Biochemist: The target is a NIPSNAP domain-containing protein, with this sequence: MLHQLRIYEIFERNKAAFHARFRDHAARIMARHGFKIVAMWETRSATRTEFAYILAWPDAETKAARWASFMADPEWTEIKRVTAIEHGDLVGAIEDRLMVLTDYSPRL

The starting nanobody, numbered sequentially along its chain, is: QLQLVESGGGLVQAGGSMRLSCAASRNIGDFEVGWHRQAPGKQRELVAQIYLTSIYYADSVKGRFTISRDNTKNTVYLQMNSLKVEDTAVYYCAAWNDGKERWYWGQGTQVTVSS

Structural biologist: Every statement about binding is a prediction drawn from a modeled interface, so neither structures nor outcomes are measured.

Biochemist: With the starting design as the template, what does E32Y+S54T+G99V do?

Structural biologist: Predicted binding is greatly reduced. In the template, CDR1's E32 lies against target M71, hydrogen-bonds to T77 and forms a salt bridge with K80. CDR2's S54 rests on target A68, and CDR3's G99 grazes target G92 and I94. The variant has no reliable placement, and the three effects cannot be separated.

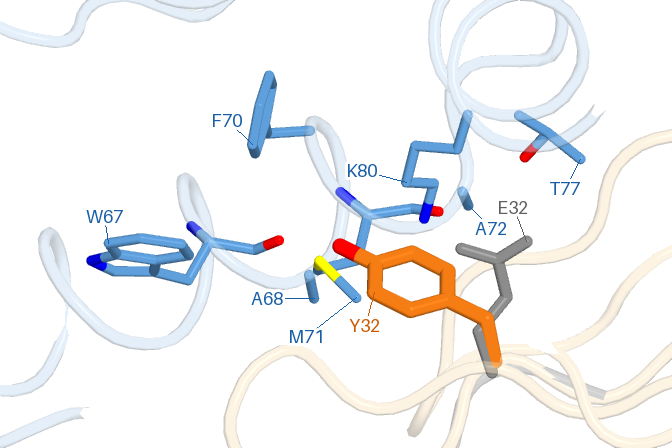
E32Y overlaid on the template's pose, with the old side chain gray, the new one orange, and target residues including M71, T77 and K80 blue. Each close-up shows one of several predicted models, with close polar atoms joined by dashes; the text follows the consensus of the predictions, so the two can differ.

Biochemist: What about E32D alone?

Structural biologist: Predicted affinity falls sharply. Aspartate keeps the charge but is one carbon shorter. It may reach target T77 and K80 poorly while offering less nonpolar surface to M71, though there is no dependable pose to confirm that.

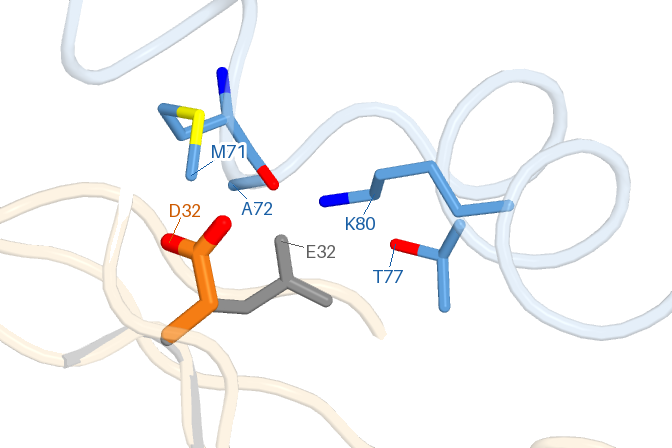
E32D overlaid on the template's pose, near target M71, T77 and K80.

Biochemist: How does F31L+Q49K+S54V fare?

Structural biologist: It is far less likely to bind, by the model. Binder F31, in CDR1, has no consistent target contact, but Q49 in CDR2 hydrogen-bonds to target T77 and the backbone of A72. Losing those bonds is a plausible cause, although the pose is uncertain and the other replacements could contribute.

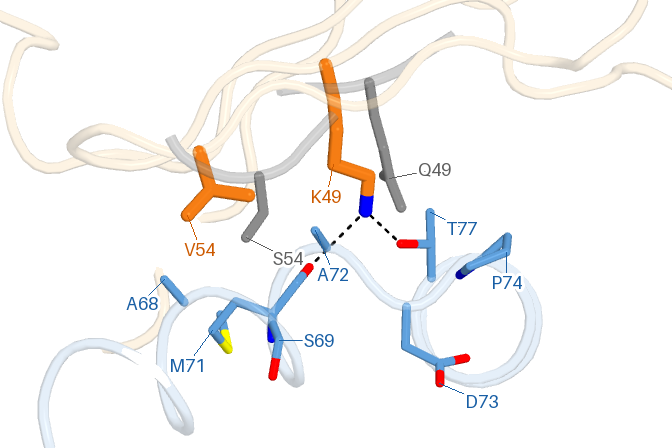
Q49K and S54V beside target A68, A72 and T77.

Biochemist: And W96D?

Structural biologist: That is predicted to be strongly deleterious. W96, in CDR3, lies against target K80. An acid might seem a natural partner for lysine, but no convincing complex emerges. The ring probably covers the lysine's hydrocarbon stem or supports the binder's loop in a way that a small, charged group cannot.

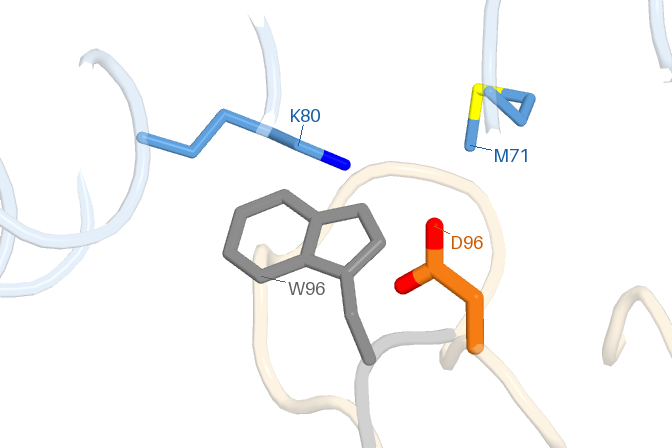
W96D with target M71 and K80.

Biochemist: What happens with S54H?

Structural biologist: Predicted binding is improved, and this becomes the template. Serine meets only target A68, whereas histidine spreads across A68, S69 and A72. Its ring seems to suit the shallow surface of these small helix residues. Elsewhere, binder R44 gains a backbone hydrogen bond with target R81, while binder Q49 and L52 lose their packing against target A72 and A68, respectively.

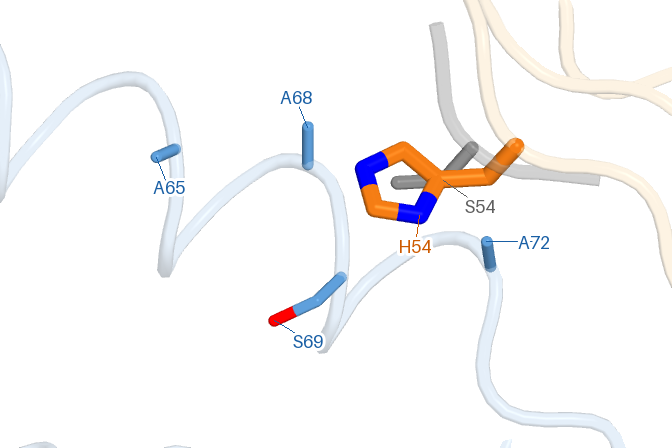
S54H alongside target A68, S69 and A72.

Biochemist: What does Q49K do on that template?

Structural biologist: Predicted affinity is much lower. Glutamine's neutral amide can both donate and accept hydrogen bonds, and here it engages target T77 and the A72 backbone. Lysine only donates, and brings extra length and charge. That mismatch may be why the variant finds no clear binding position.

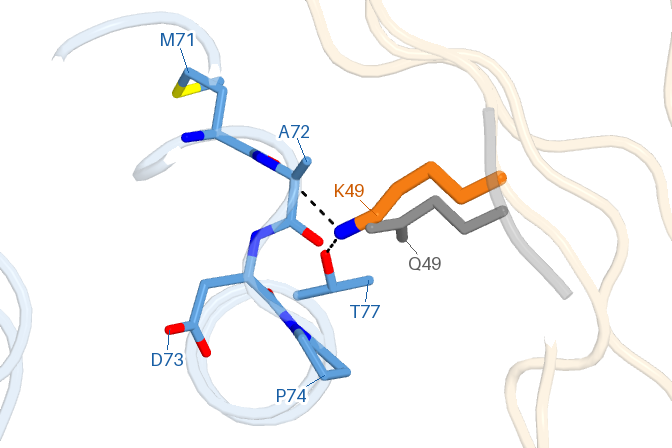
Q49K near target A72, P74 and T77.

Biochemist: And Q49K+H54V+N97E?

Structural biologist: Predicted binding is heavily reduced. This removes both the glutamine's amide and the histidine ring covering target A68, S69 and A72. Binder N97, in CDR3, has no lasting target contact, and without a trustworthy pose its role stays unclear. Q49K alone could account for a large loss.

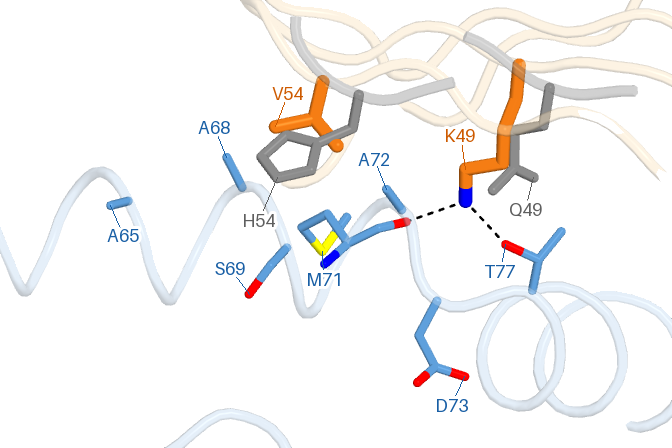
Q49K and H54V with target A68, S69, A72 and T77.

Biochemist: What comes of E32L?

Structural biologist: Predicted affinity rises greatly, and the replacement joins S54H in the template. Glutamate's hydrogen bond to target T77 and salt bridge with K80 disappear, and leucine only brushes those residues and M71. Such light contacts do not explain the gain. Perhaps stripping water from an acid here costs more than its bonds repay, which would also fit the aspartate result.

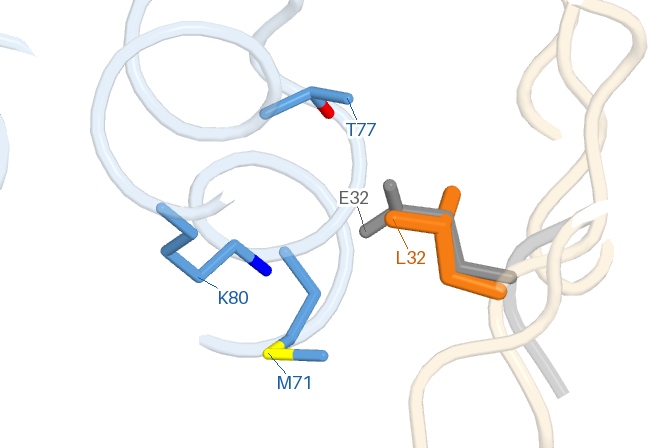
E32L among target M71, T77 and K80.

Biochemist: How about W103Y?

Structural biologist: It is predicted to be highly deleterious. CDR3's W103 lies against target T77, K80 and R81 and hydrogen-bonds to the K80 backbone. Tyrosine still meets K80 and R81, but bonds to the T77 backbone instead, and both it and binder L46 lose packing against that threonine. The smaller ring apparently covers this helix less well.

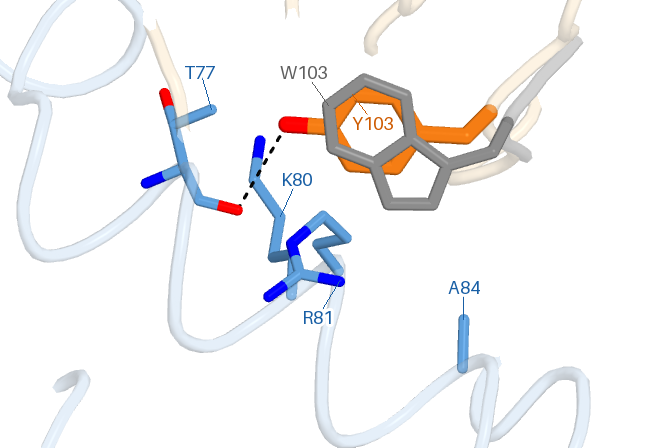
W103Y beside target T77, K80 and R81.

Biochemist: What is the effect of D98K?

Structural biologist: By the model, the variant is much less likely to bind. D98, in CDR3, forms a salt bridge with target R6 and touches M71. Lysine would put a positive charge near that arginine, so repulsion is a reasonable inference, though the new geometry is unresolved.

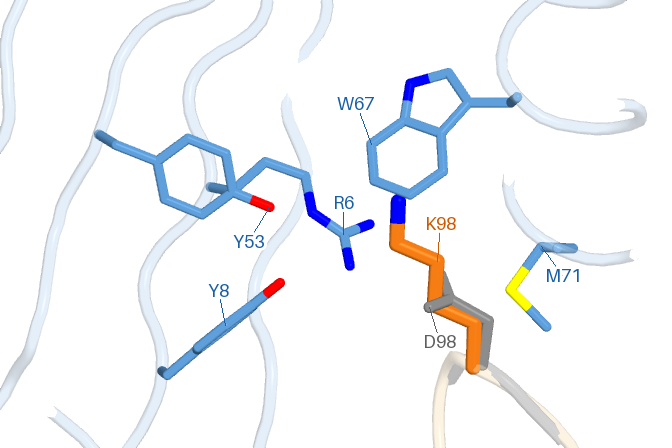
D98K overlaid on the template's pose, near target R6 and M71.

Biochemist: What does Q49K+H54V+N97E do now that the template carries L32?

Structural biologist: Predicted affinity again falls steeply, and no credible pose appears. The leucine evidently cannot offset replacements that remove the glutamine bonded to target A72 and T77 and the histidine lying along target A68, S69 and A72.

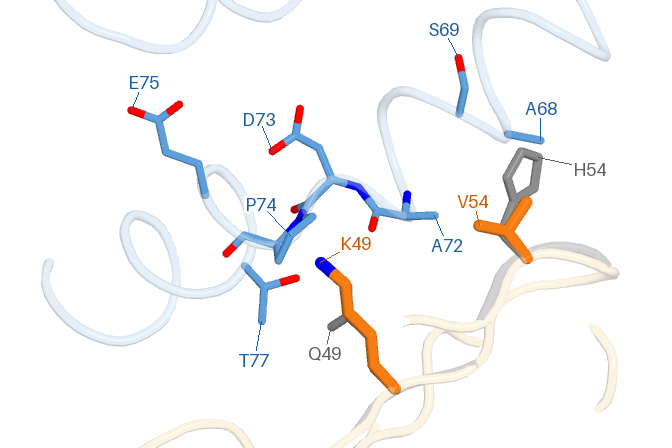
Q49K and H54V overlaid on the template's pose, by target A68, A72 and T77.

Biochemist: And W96L+D98G+E101K?

Structural biologist: Predicted binding is severely reduced. In the template's CDR3, W96 meets target K80, D98 pairs with target R6, and E101 pairs with target R21 while resting on V91 and I94. Removing one acid and reversing the other probably breaks both salt bridges. The variant cannot be placed reliably, however, and no single replacement can be blamed.

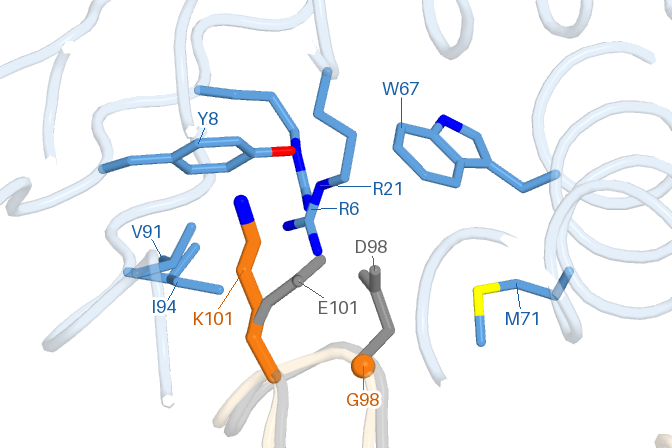
E101K and D98G overlaid on the template's pose, with target R6, R21, V91 and I94.

Biochemist: What about W96L+G99S+K100N?

Structural biologist: This combination is predicted to be beneficial and is carried into the template. Leucine only skims target K80, where tryptophan packs against it. Serine, like glycine, grazes target I94, and asparagine extends lysine's faint contact with target G92 to V91 and I94.

Elsewhere, binder L32 settles against target T77, and framework H36 gains a hydrogen bond to target E78 and contact with R81. Binder L46 leaves target P74 and T77, and binder E101 leaves target I94. The gain may come from this resettling of the interface, but no individual replacement can take the credit.

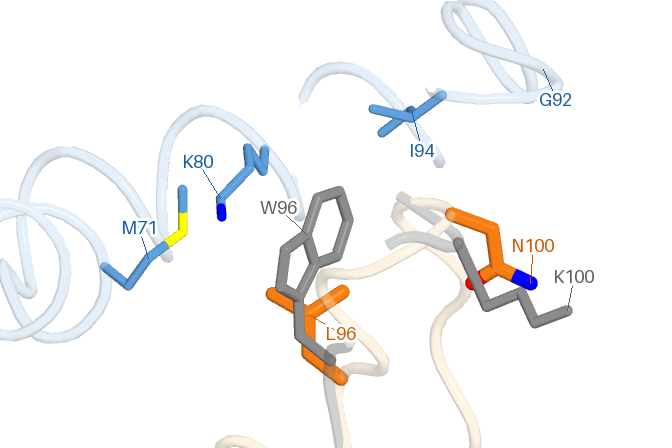
W96L and K100N near target K80, G92 and I94.

Biochemist: How does Q49F compare with that template?

Structural biologist: Its predicted affinity is far lower. Phenylalanine's side chain cannot make glutamine's hydrogen bonds to target T77 and the A72 backbone, and the pose becomes uncertain. Together with the lysine result, this suggests a site suited to a neutral, polar group of modest size.

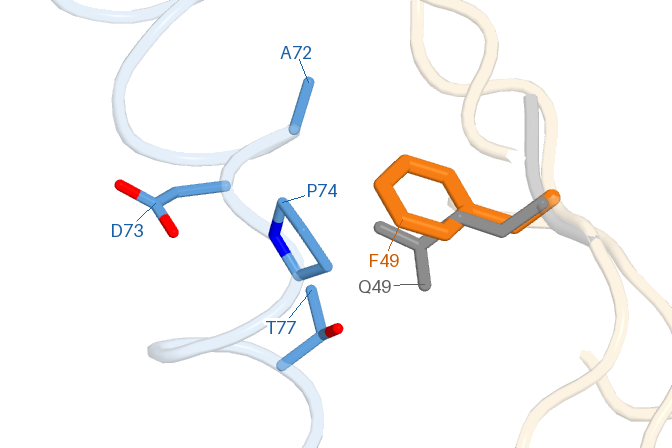
Q49F overlaid on the template's pose, beside target A72, P74 and T77.

Biochemist: What does W103R do?

Structural biologist: The model makes it far less likely to bind. In this template, binder W103 rests against target R81. Arginine would trade an aromatic face for a positive charge beside another positive charge. With no firm pose, that explanation remains an inference.

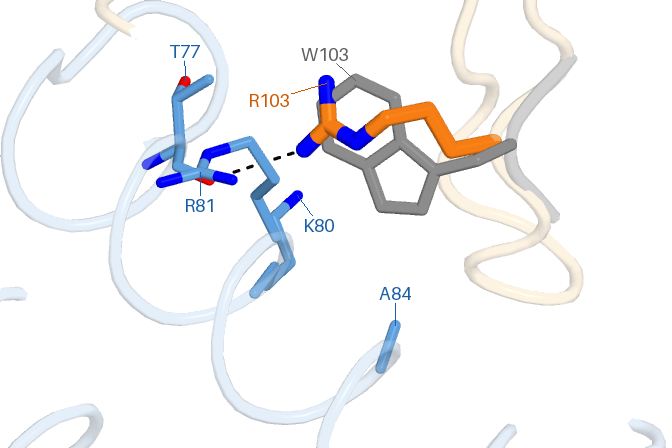
W103R with target T77, K80, R81 and A84.

Biochemist: And E101Y?

Structural biologist: Predicted binding is sharply reduced. Glutamate forms a salt bridge with target R21 and touches K80. Tyrosine keeps the K80 contact and adds target V91, but gives up the bridge. Binder R102 also loses its packing and salt bridge with target D89, and binder H36 loses contact with target R81. Binder L96 closes on target K80, yet the added packing seems a poor exchange for the charge pairs.

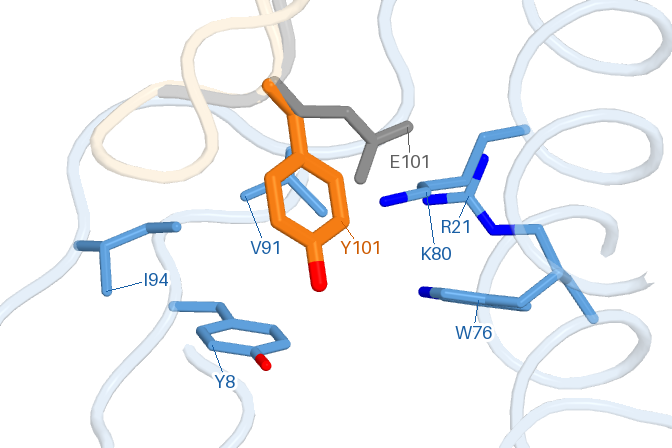
E101Y among target R21, K80 and V91.

Biochemist: Which design ranks highest overall?

Structural biologist: The one carrying E32L+S54H+W96L+G99S+K100N. Its predicted affinity is much higher than the starting design's, and its interface is modeled with confidence. Its sequence is: QLQLVESGGGLVQAGGSMRLSCAASRNIGDFLVGWHRQAPGKQRELVAQIYLTHIYYADSVKGRFTISRDNTKNTVYLQMNSLKVEDTAVYYCAALNDSNERWYWGQGTQVTVSS

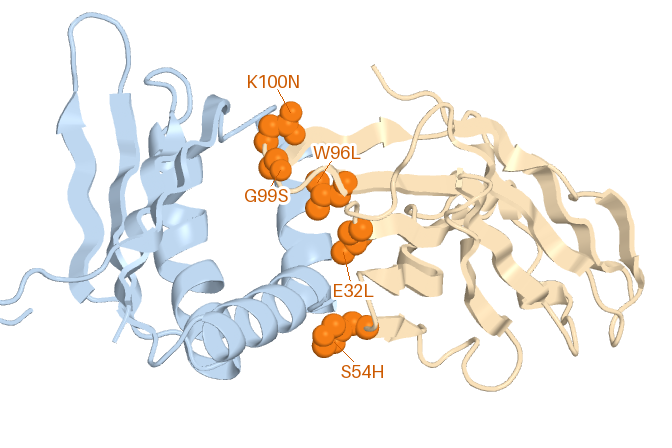
The whole final complex, with the target pale blue, the binder pale orange, and side chains that differ from the start as orange spheres.

Biochemist: What does this target want from a binder?

Structural biologist: Along the target's helical surface, the predictions favor binder Q49 for hydrogen bonds to A72 and T77, H54 for covering A68, S69 and A72, a medium-sized nonpolar L32 against T77, and the broad ring of W103 against R81. Binder H36, L46, Y51, Y56 and W105 also line this surface, though no variant tests them.

In CDR3, they favor keeping the acids: D98, which touches target M71 and pairs with R6 in earlier templates, and E101, which pairs with target R21. Binder R102 adds a salt bridge to target D89, while binder L96, S99 and N100 are supported only as a set.

They argue against aspartate at binder position 32 or 96, lysine or phenylalanine at 49, lysine at 98, tyrosine at 101, and tyrosine or arginine at 103. A nearby opposite charge is not enough reason to choose an acid: beside target K80, leucine at binder position 32 gives much better predicted binding than a salt-bridged glutamate.